Researcher: An arginine on one of the target's helices sits amid small and hydrophobic residues, and our 93-residue minibinder is modelled around it. The target is 4-vinyl reductase from Candidatus Sysuiplasma superficiale, possibly just one domain.

Target sequence: MKFVKISQTEIGNIRTLYEGVMASASHGLFFREGILTGSEIVKIAREEQGELLNTATKLLIARGWAEDVKFDDNRVIVHGSIEVGDSNQPTCHRLRGVFKRLYEAAEHEKFYCEELECQSQGSQSCVFTIKKVEE

Starting binder: SLVAVLAAVLKAYDPDDWQPQDGPDLADLLLFVLAEEGKSKPDEIKRPLRDYASRMTPRQLRQLIDAFEAKAAKRPDVPPAIVRQMLDVMRAQ

Modelled complex:
């Protein structure tokens, strides 16, 4: 498996570029990119027969997505997300997709994920909530 | 073209992964495209919109319609007649 190193500045530049092309609709594309990343994590956890959220924490940190990830019931607390940038709005759109996918795999139900607080806005951490899709 | 961008985004936005934020975000894109190409290419916009709306649940479609109406009210650069045409397409589903 091959990897490339991408800086936090480059991630922010990519976000800004696509916001200029398709406005806020880019956020939903990053979210869906994150779902694919979450699916890869689920696959690795299954192959290693590891606990899903423990595997996810190790991979997200090891691959540079975040400096810390803590799963707490229907919340996820993240420090040092690579998706943090210069913005007055939450920016961690790919991580929303990762967490949606992880909880769906763990609980076998449909979920969505919101980022309520973001270090981009000056918060101490990024705080995500996981909510069950009703109906 | 912007119509091509809209069609590509709608294709990528699988309704099976719908989240409430998708409504406002897609409404923003739709109005962006309509401001630029709504008068010259209305039918080319209606087709991908119709196809996408046909794949949505009633709840998802309502969220998109509501977001589009709310945001269109803040976009005087998009003619009301064009807004109505797009609403008619979505409501027909």
């Amino acid at each position: 498996m091959k990897f490339v190193k991408i800086s936090q500045t480059e991630i922010g530049n990519i976000r800004t570029l696509y916001e200029g092309v398709m406005a806020s609709a880019s956020h939903g594309l990053f979210f869906r990119e994150g779902i694919l990343t979450g699916s890869e994590i689920v696959k690795i956890a299954r192959e290693e027969q590891g606990e899903l959220l423990n595997t996810a924490t190790k991979l997200l940190i090891a691959r540079g997505w975040a400096e810390d990830v803590k799963f707490d019931d229907n919340r996820v607390i993240v420090h040092g997300s690579i998706e943090v940038g210069d913005s007055n709005q939450p920016t961690c759109h790919r991580l929303r997709g990762v967490f949606k996918r992880l909880y769906e795999a763990a609980e076998h139900e449909k979920f969505y994920c919101e980022e309520l607080e973001c270090q981009s806005q000056g918060s101490q951490s990024c705080v995500f909530t996981i909510k069950k899709v009703e109906e | 073209s912007l119509v091509a961008v809209l069609a590509a985004v709608l294709k990528a936005y699988d309704p099976d992964d719908w989240q409430p934020q998708d409504g406002p975000d897609l409404a923003d894109l739709l109005l962006f495209v309509l401001a630029e190409e709504g008068k010259s290419k209305p039918d080319e916009i209606k087709r991908p919109l119709r196809d996408y709306a046909s794949r949505m649940t009633p709840r998802q479609l309502r969220q998109l319609i509501d977001a589009f109406e709310a945001k269109a009210a803040k976009r005087p650069d998009v003619p009301p007649a064009i807004v109505r045409q797009m609403l008619d397409v979505m409501r027909a589903q």

How do they meet?

Modeller: Every structure and binding change here comes from computational prediction, with nothing measured at the bench. That arginine, the target's Arg32, forms a salt bridge with Asp22 in the binder's second helix. From the preceding binder loop, Tyr13 lies against the target's Ala25, Gly28, Leu29 and Arg32, while Asp17 pairs with its Lys100. Each trial is compared with the template, the best design so far.

Researcher: What happens with D14E+Q21D+D22Q+D25Y in the binder?

Modeller: Computed binding goes down sharply, and no reliable pose emerges. Gln22 lacks the charge that paired with the target's Arg32, and bulky Tyr25 replaces an aspartate hydrogen-bonded to its Ser24. Either could matter, but the four edits cannot be separated.

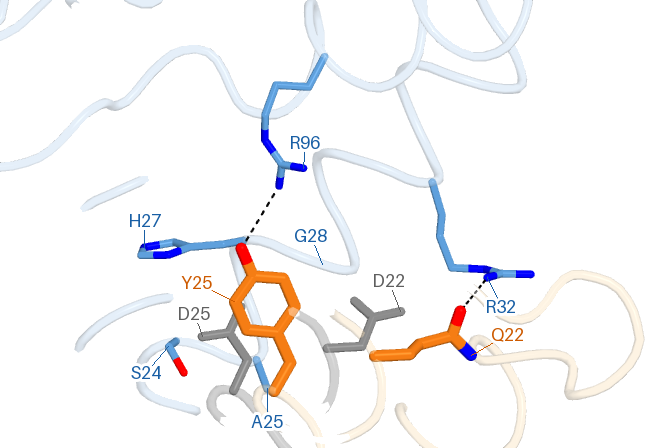
D25Y and D22Q near the target's Ser24 and Arg32, with old side chains gray, new ones orange and target residues blue. In every panel, a dashed line is a polar contact in that particular model; a bond that most other predictions lack is treated as absent in the text.

Researcher: And D28W, in the second helix?

Modeller: Computed binding is about unchanged, so the template stays. Asp28 hydrogen-bonds to the target's Ser24, whereas tryptophan rests against its Met22 and Ala23. The new hydrophobic contact may offset the lost polar one.

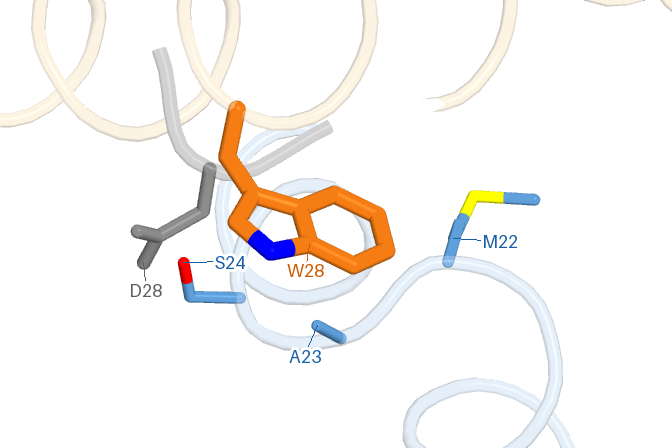
D28W beside the target's Met22, Ala23 and Ser24.

Researcher: What about D22T alone?

Modeller: It is predicted to diminish binding greatly. The binder no longer settles into a dependable position. Threonine is uncharged, which suggests that the salt bridge to the target's Arg32 helps anchor the complex.

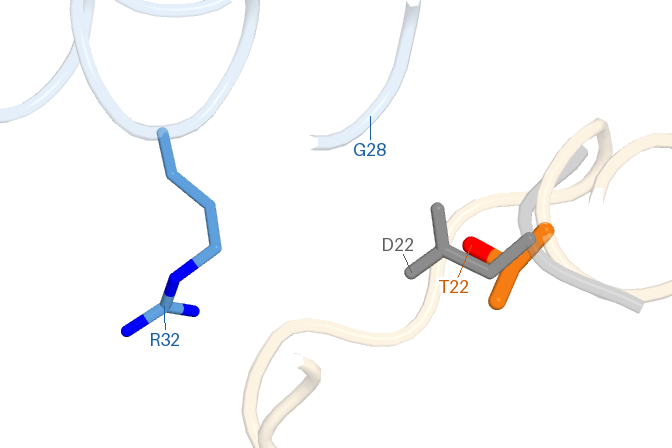
D22T with the target's Gly28 and Arg32.

Researcher: How does Q19R, in the loop, fare?

Modeller: It underperforms badly in silico. Gln19 touches the target's Phe31 and hydrogen-bonds to its Arg96. Arginine keeps Phe31 and adds Tyr112 and a salt bridge to Glu114, but brings positive charge close to Arg96. That repulsion plausibly outweighs the gains.

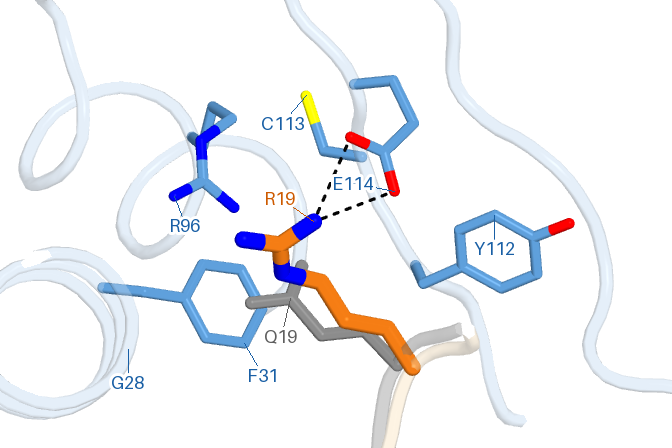
Q19R among the target's Phe31, Arg96, Tyr112 and Glu114.

Researcher: What comes of D17A+D22R+D25L+D28N?

Modeller: Computed binding goes down steeply, with no trustworthy pose. The binder loses the acids that pair with the target's Lys100 and Arg32, and Arg22 would face a like charge. The hydrogen-bonding partners of target Ser24 change too, so blame cannot be assigned.

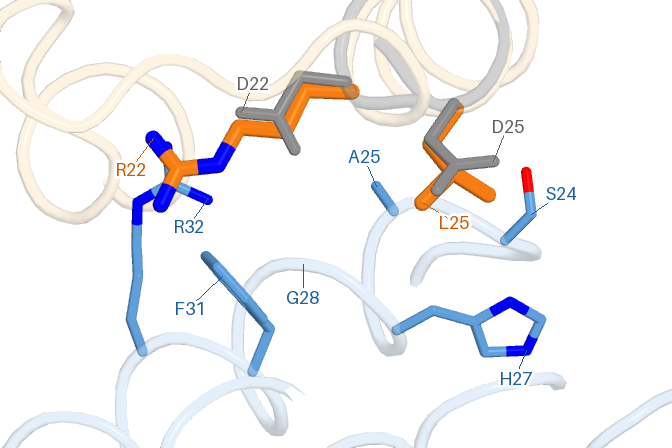
D25L and D22R laid onto the earlier design's pose, near the target's Ser24 and Arg32.

Researcher: And L29K, in the binder's second helix?

Modeller: This edit is predicted to diminish binding severely, leaving the pose uncertain. The binder's Leu29 nestles against the target's Met22 and Ala25. A charged amine is probably costly to bury on that nonpolar patch.

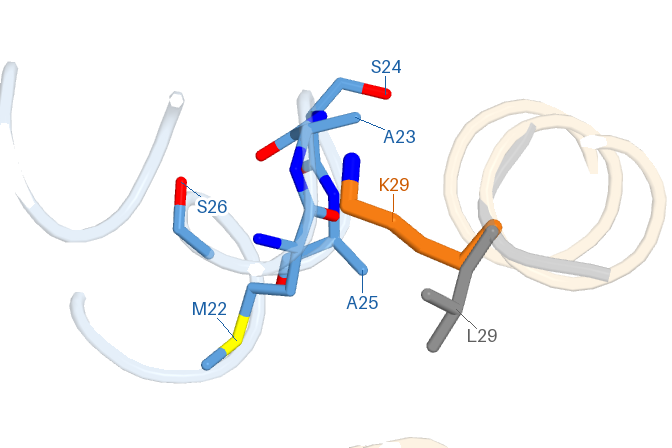
L29K laid onto the earlier design's pose, by the target's Met22 and Ala25.

Researcher: What does D22W do?

Modeller: It underperforms by a wide margin in silico, without a convincing pose. Tryptophan could in principle stack on the target's Arg32, but it fares like threonine. With both small and large replacements failing, the missing negative charge is the likely common cause.

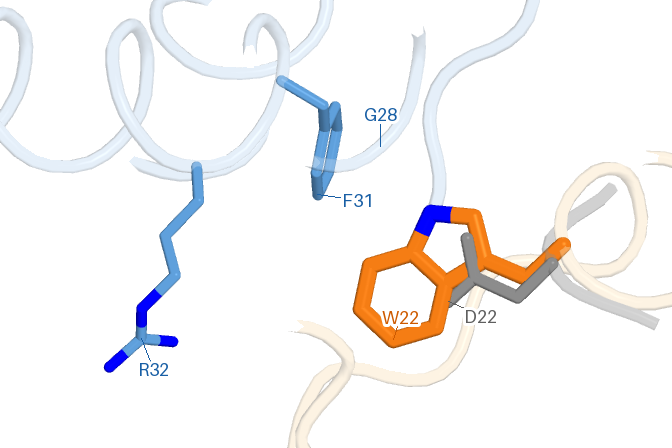
D22W near the target's Gly28, Phe31 and Arg32.

Researcher: How about D17T+Q21E+D22S+L29I?

Modeller: Computed binding again goes far down, and the placement is unreliable. Threonine and serine cannot maintain the salt bridges to the target's Lys100 and Arg32. Losing Asp22 may be enough, so this says little about Glu21 or Ile29.

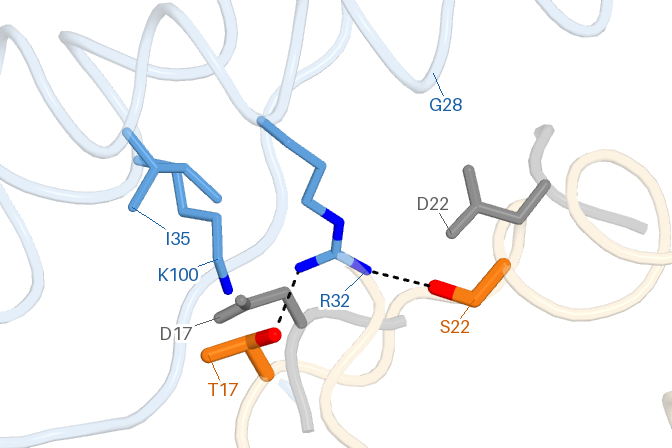
D17T and D22S with the target's Arg32, Ile35 and Lys100.

Researcher: And L29Y?

Modeller: Computed binding holds roughly level, and the template is retained. Tyrosine covers the target's Met22 and Ala25 as leucine does, although binder Asp28 loses its hydrogen bond to target Ser24. The patch seems to accept a larger, mostly nonpolar side chain.

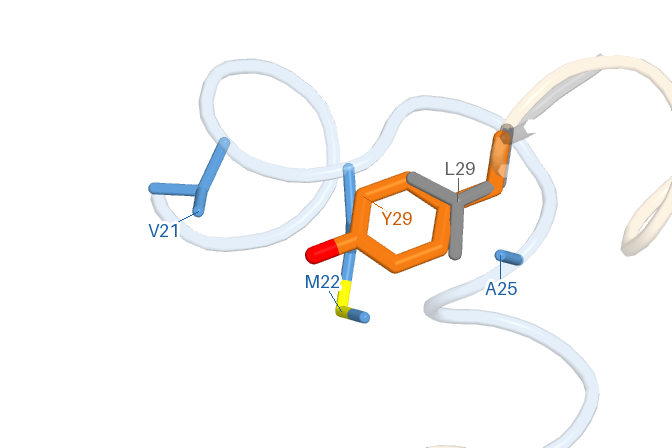
L29Y beside the target's Val21, Met22 and Ala25.

Researcher: What follows from V5I+W18Q+D25F+F32S?

Modeller: It underperforms in silico, though less drastically than the earlier losses. Phe25 trades a hydrogen bond to the target's Ser24 for packing on Ser24 and His27. The other three positions make glancing contact at most. Binder Asp14 also loses its backbone bond to target Arg32, but no single cause stands out.

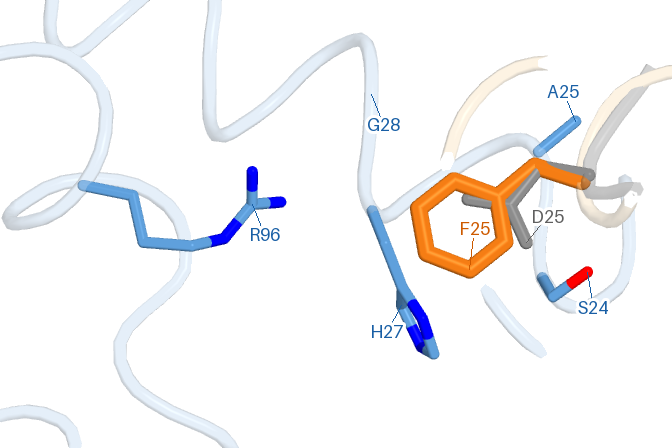
D25F near the target's Ser24 and His27.

Researcher: What about D17Y+Q21H+D28E+L29E?

Modeller: The combination is predicted to diminish binding heavily, and no credible pose remains. Tyr17 gives up the salt bridge to the target's Lys100, while Glu29 would put charge against its Met22 and Ala25. That echoes L29K, though the glutamate's effect is not isolated.

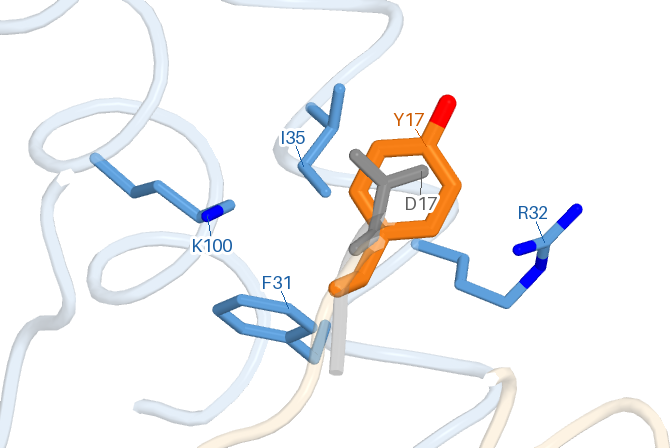
D17Y with the target's Arg32, Ile35 and Lys100.

Researcher: And V9I+Y13L+D14S+D17Y?

Modeller: Computed binding goes down a long way. Leu13 still touches the target's Gly28, Leu29 and Arg32, but lacks tyrosine's hydroxyl for bonding to the backbone of Ala25 and Gly28. Tyr17 lies on Arg32 and Ile35, abandoning Lys100. Ile9 packs against target Met22 and Ser14 keeps the backbone bond to Arg32, so I suspect the lost polar links at 13 and 17.

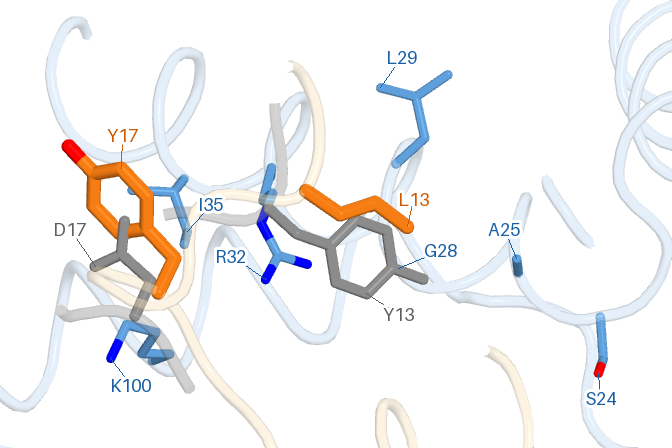
Y13L and D17Y around the target's Ala25, Gly28, Arg32 and Lys100.

Researcher: How does V9R, in the first helix, do?

Modeller: In silico, it underperforms markedly. Val9 only grazes the target's Met22, Ala25 and Leu29, while arginine presses against Met22 and Leu29. Despite the closer contact, a charge probably suits this greasy surface poorly.

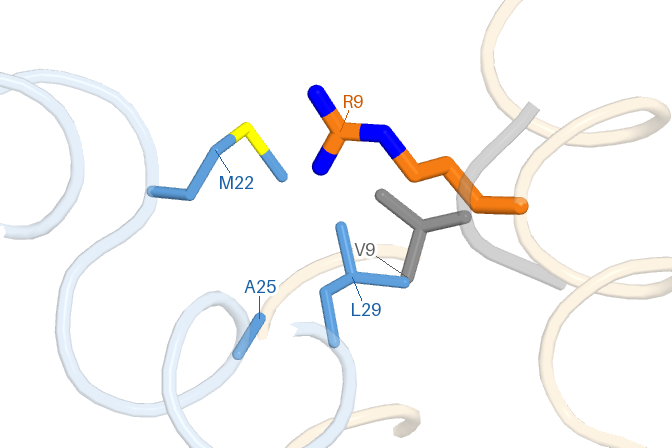
V9R by the target's Met22, Ala25 and Leu29.

Researcher: What happens with V5A+Y13F+D22Q+F32S?

Modeller: Computed binding goes down dramatically, with no dependable pose. Phe13 lacks the hydroxyl that reaches the target's backbone, and Gln22 lacks the charge for its Arg32. Since losing Asp22 is already so costly, the hydroxyl's own worth remains unresolved.

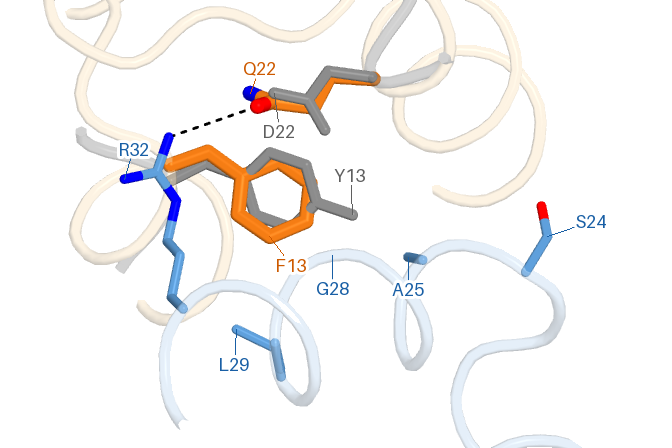
Y13F and D22Q near the target's Ala25, Gly28 and Arg32.

Researcher: And D14N, in the loop?

Modeller: It is predicted to boost binding, and becomes the template. Asparagine keeps aspartate's backbone hydrogen bond to the target's Arg32, a bond that needs no side-chain charge. Binder Gln19 leaves the target's Arg96 for Tyr112 and the backbone of Phe111 and Cys113. Similar shifts accompany losing variants, however, so the contacts do not fully explain the gain.

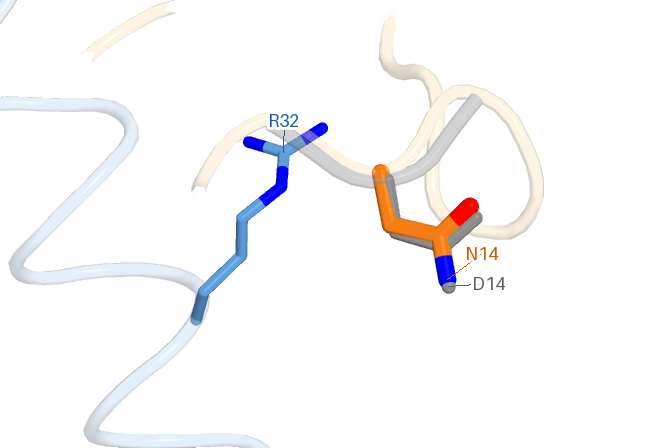
D14N with the target's Arg32.

Researcher: What does L29F do on that template?

Modeller: Computed binding scarcely moves, so the template keeps its leucine. Phenylalanine occupies the same patch on the target's Met22 and Ala25. Like tyrosine, it appears to fit without adding an advantage.

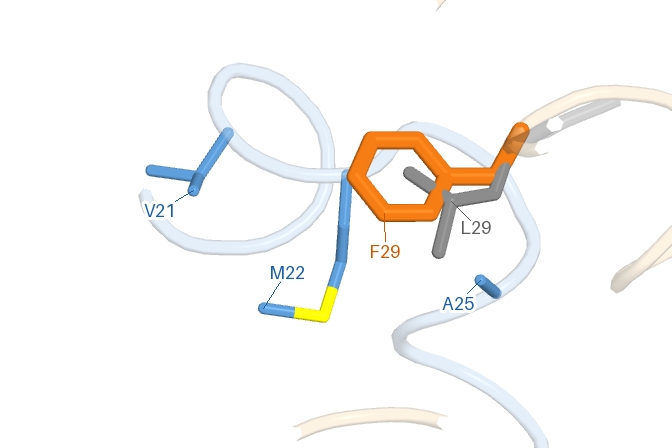
L29F beside the target's Val21, Met22 and Ala25.

Researcher: And D16E+L29F+F32H+A67G?

Modeller: This design outperforms the template in silico, and all four edits are kept. Glu16 only brushes the target's Lys100 and Lys110, where Asp16 made a backbone bond to Lys110. Phe29 stays on Met22 and Ala25, while His32 and Gly67 make no lasting target contact. Binder Asp25 swaps its hydrogen bond to target Ser24 for a backbone-to-backbone bond with Ala25, which may reflect snugger seating. L29F alone is neutral, so the gain presumably involves the other edits or their combination.

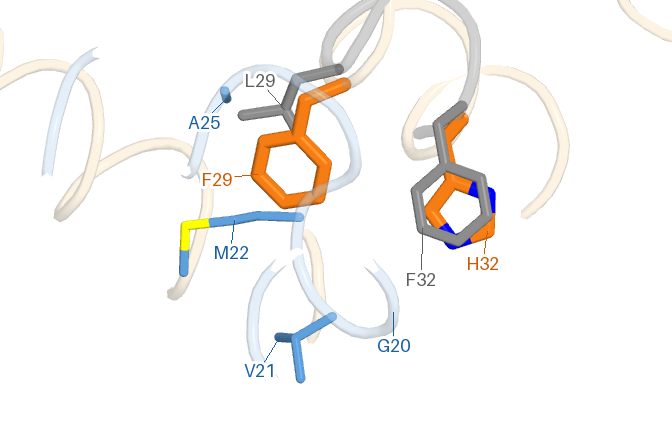
L29F and F32H near the target's Val21, Met22 and Ala25.

Researcher: Which design is best overall?

Modeller: That last one, carrying D14N+D16E+L29F+F32H+A67G. It outperforms the starting binder in silico, and its interface is predicted with confidence.

Final binder: SLVAVLAAVLKAYNPEDWQPQDGPDLADFLLHVLAEEGKSKPDEIKRPLRDYASRMTPRQLRQLIDGFEAKAAKRPDVPPAIVRQMLDVMRAQ

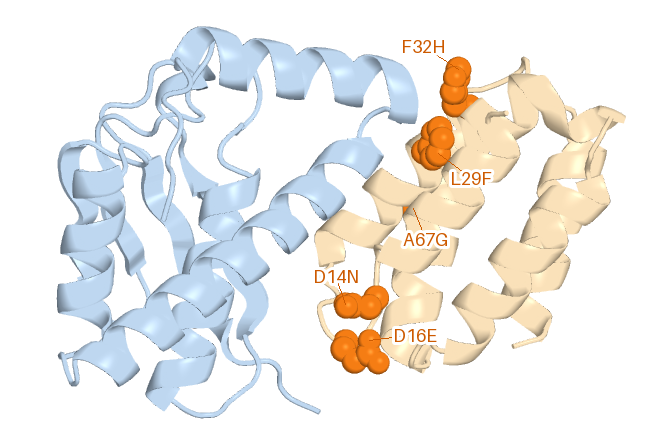
The final complex, with the target pale blue, the binder pale orange and side chains that differ from the start as orange spheres.

Researcher: So what does this target want from a binder?

Modeller: The predictions favor aspartate at binder position 22, facing the target's Arg32, and a leucine or aromatic ring at 29, over its Met22 and Ala25. They prefer small, nonpolar valine to arginine at 9, asparagine to aspartate at 14, and neutral glutamine at 19, by the target's Phe31 and Tyr112. Tyr13 against the target helix and Asp17 opposite its Lys100 look worth keeping, although they change only in groups. The same caveat covers Asp25 beside target Ser24, whereas position 28 tolerates even tryptophan. The models argue against removing the acid at 22, placing charge on the hydrophobic patch around target Met22, or bringing positive charge near its Arg96.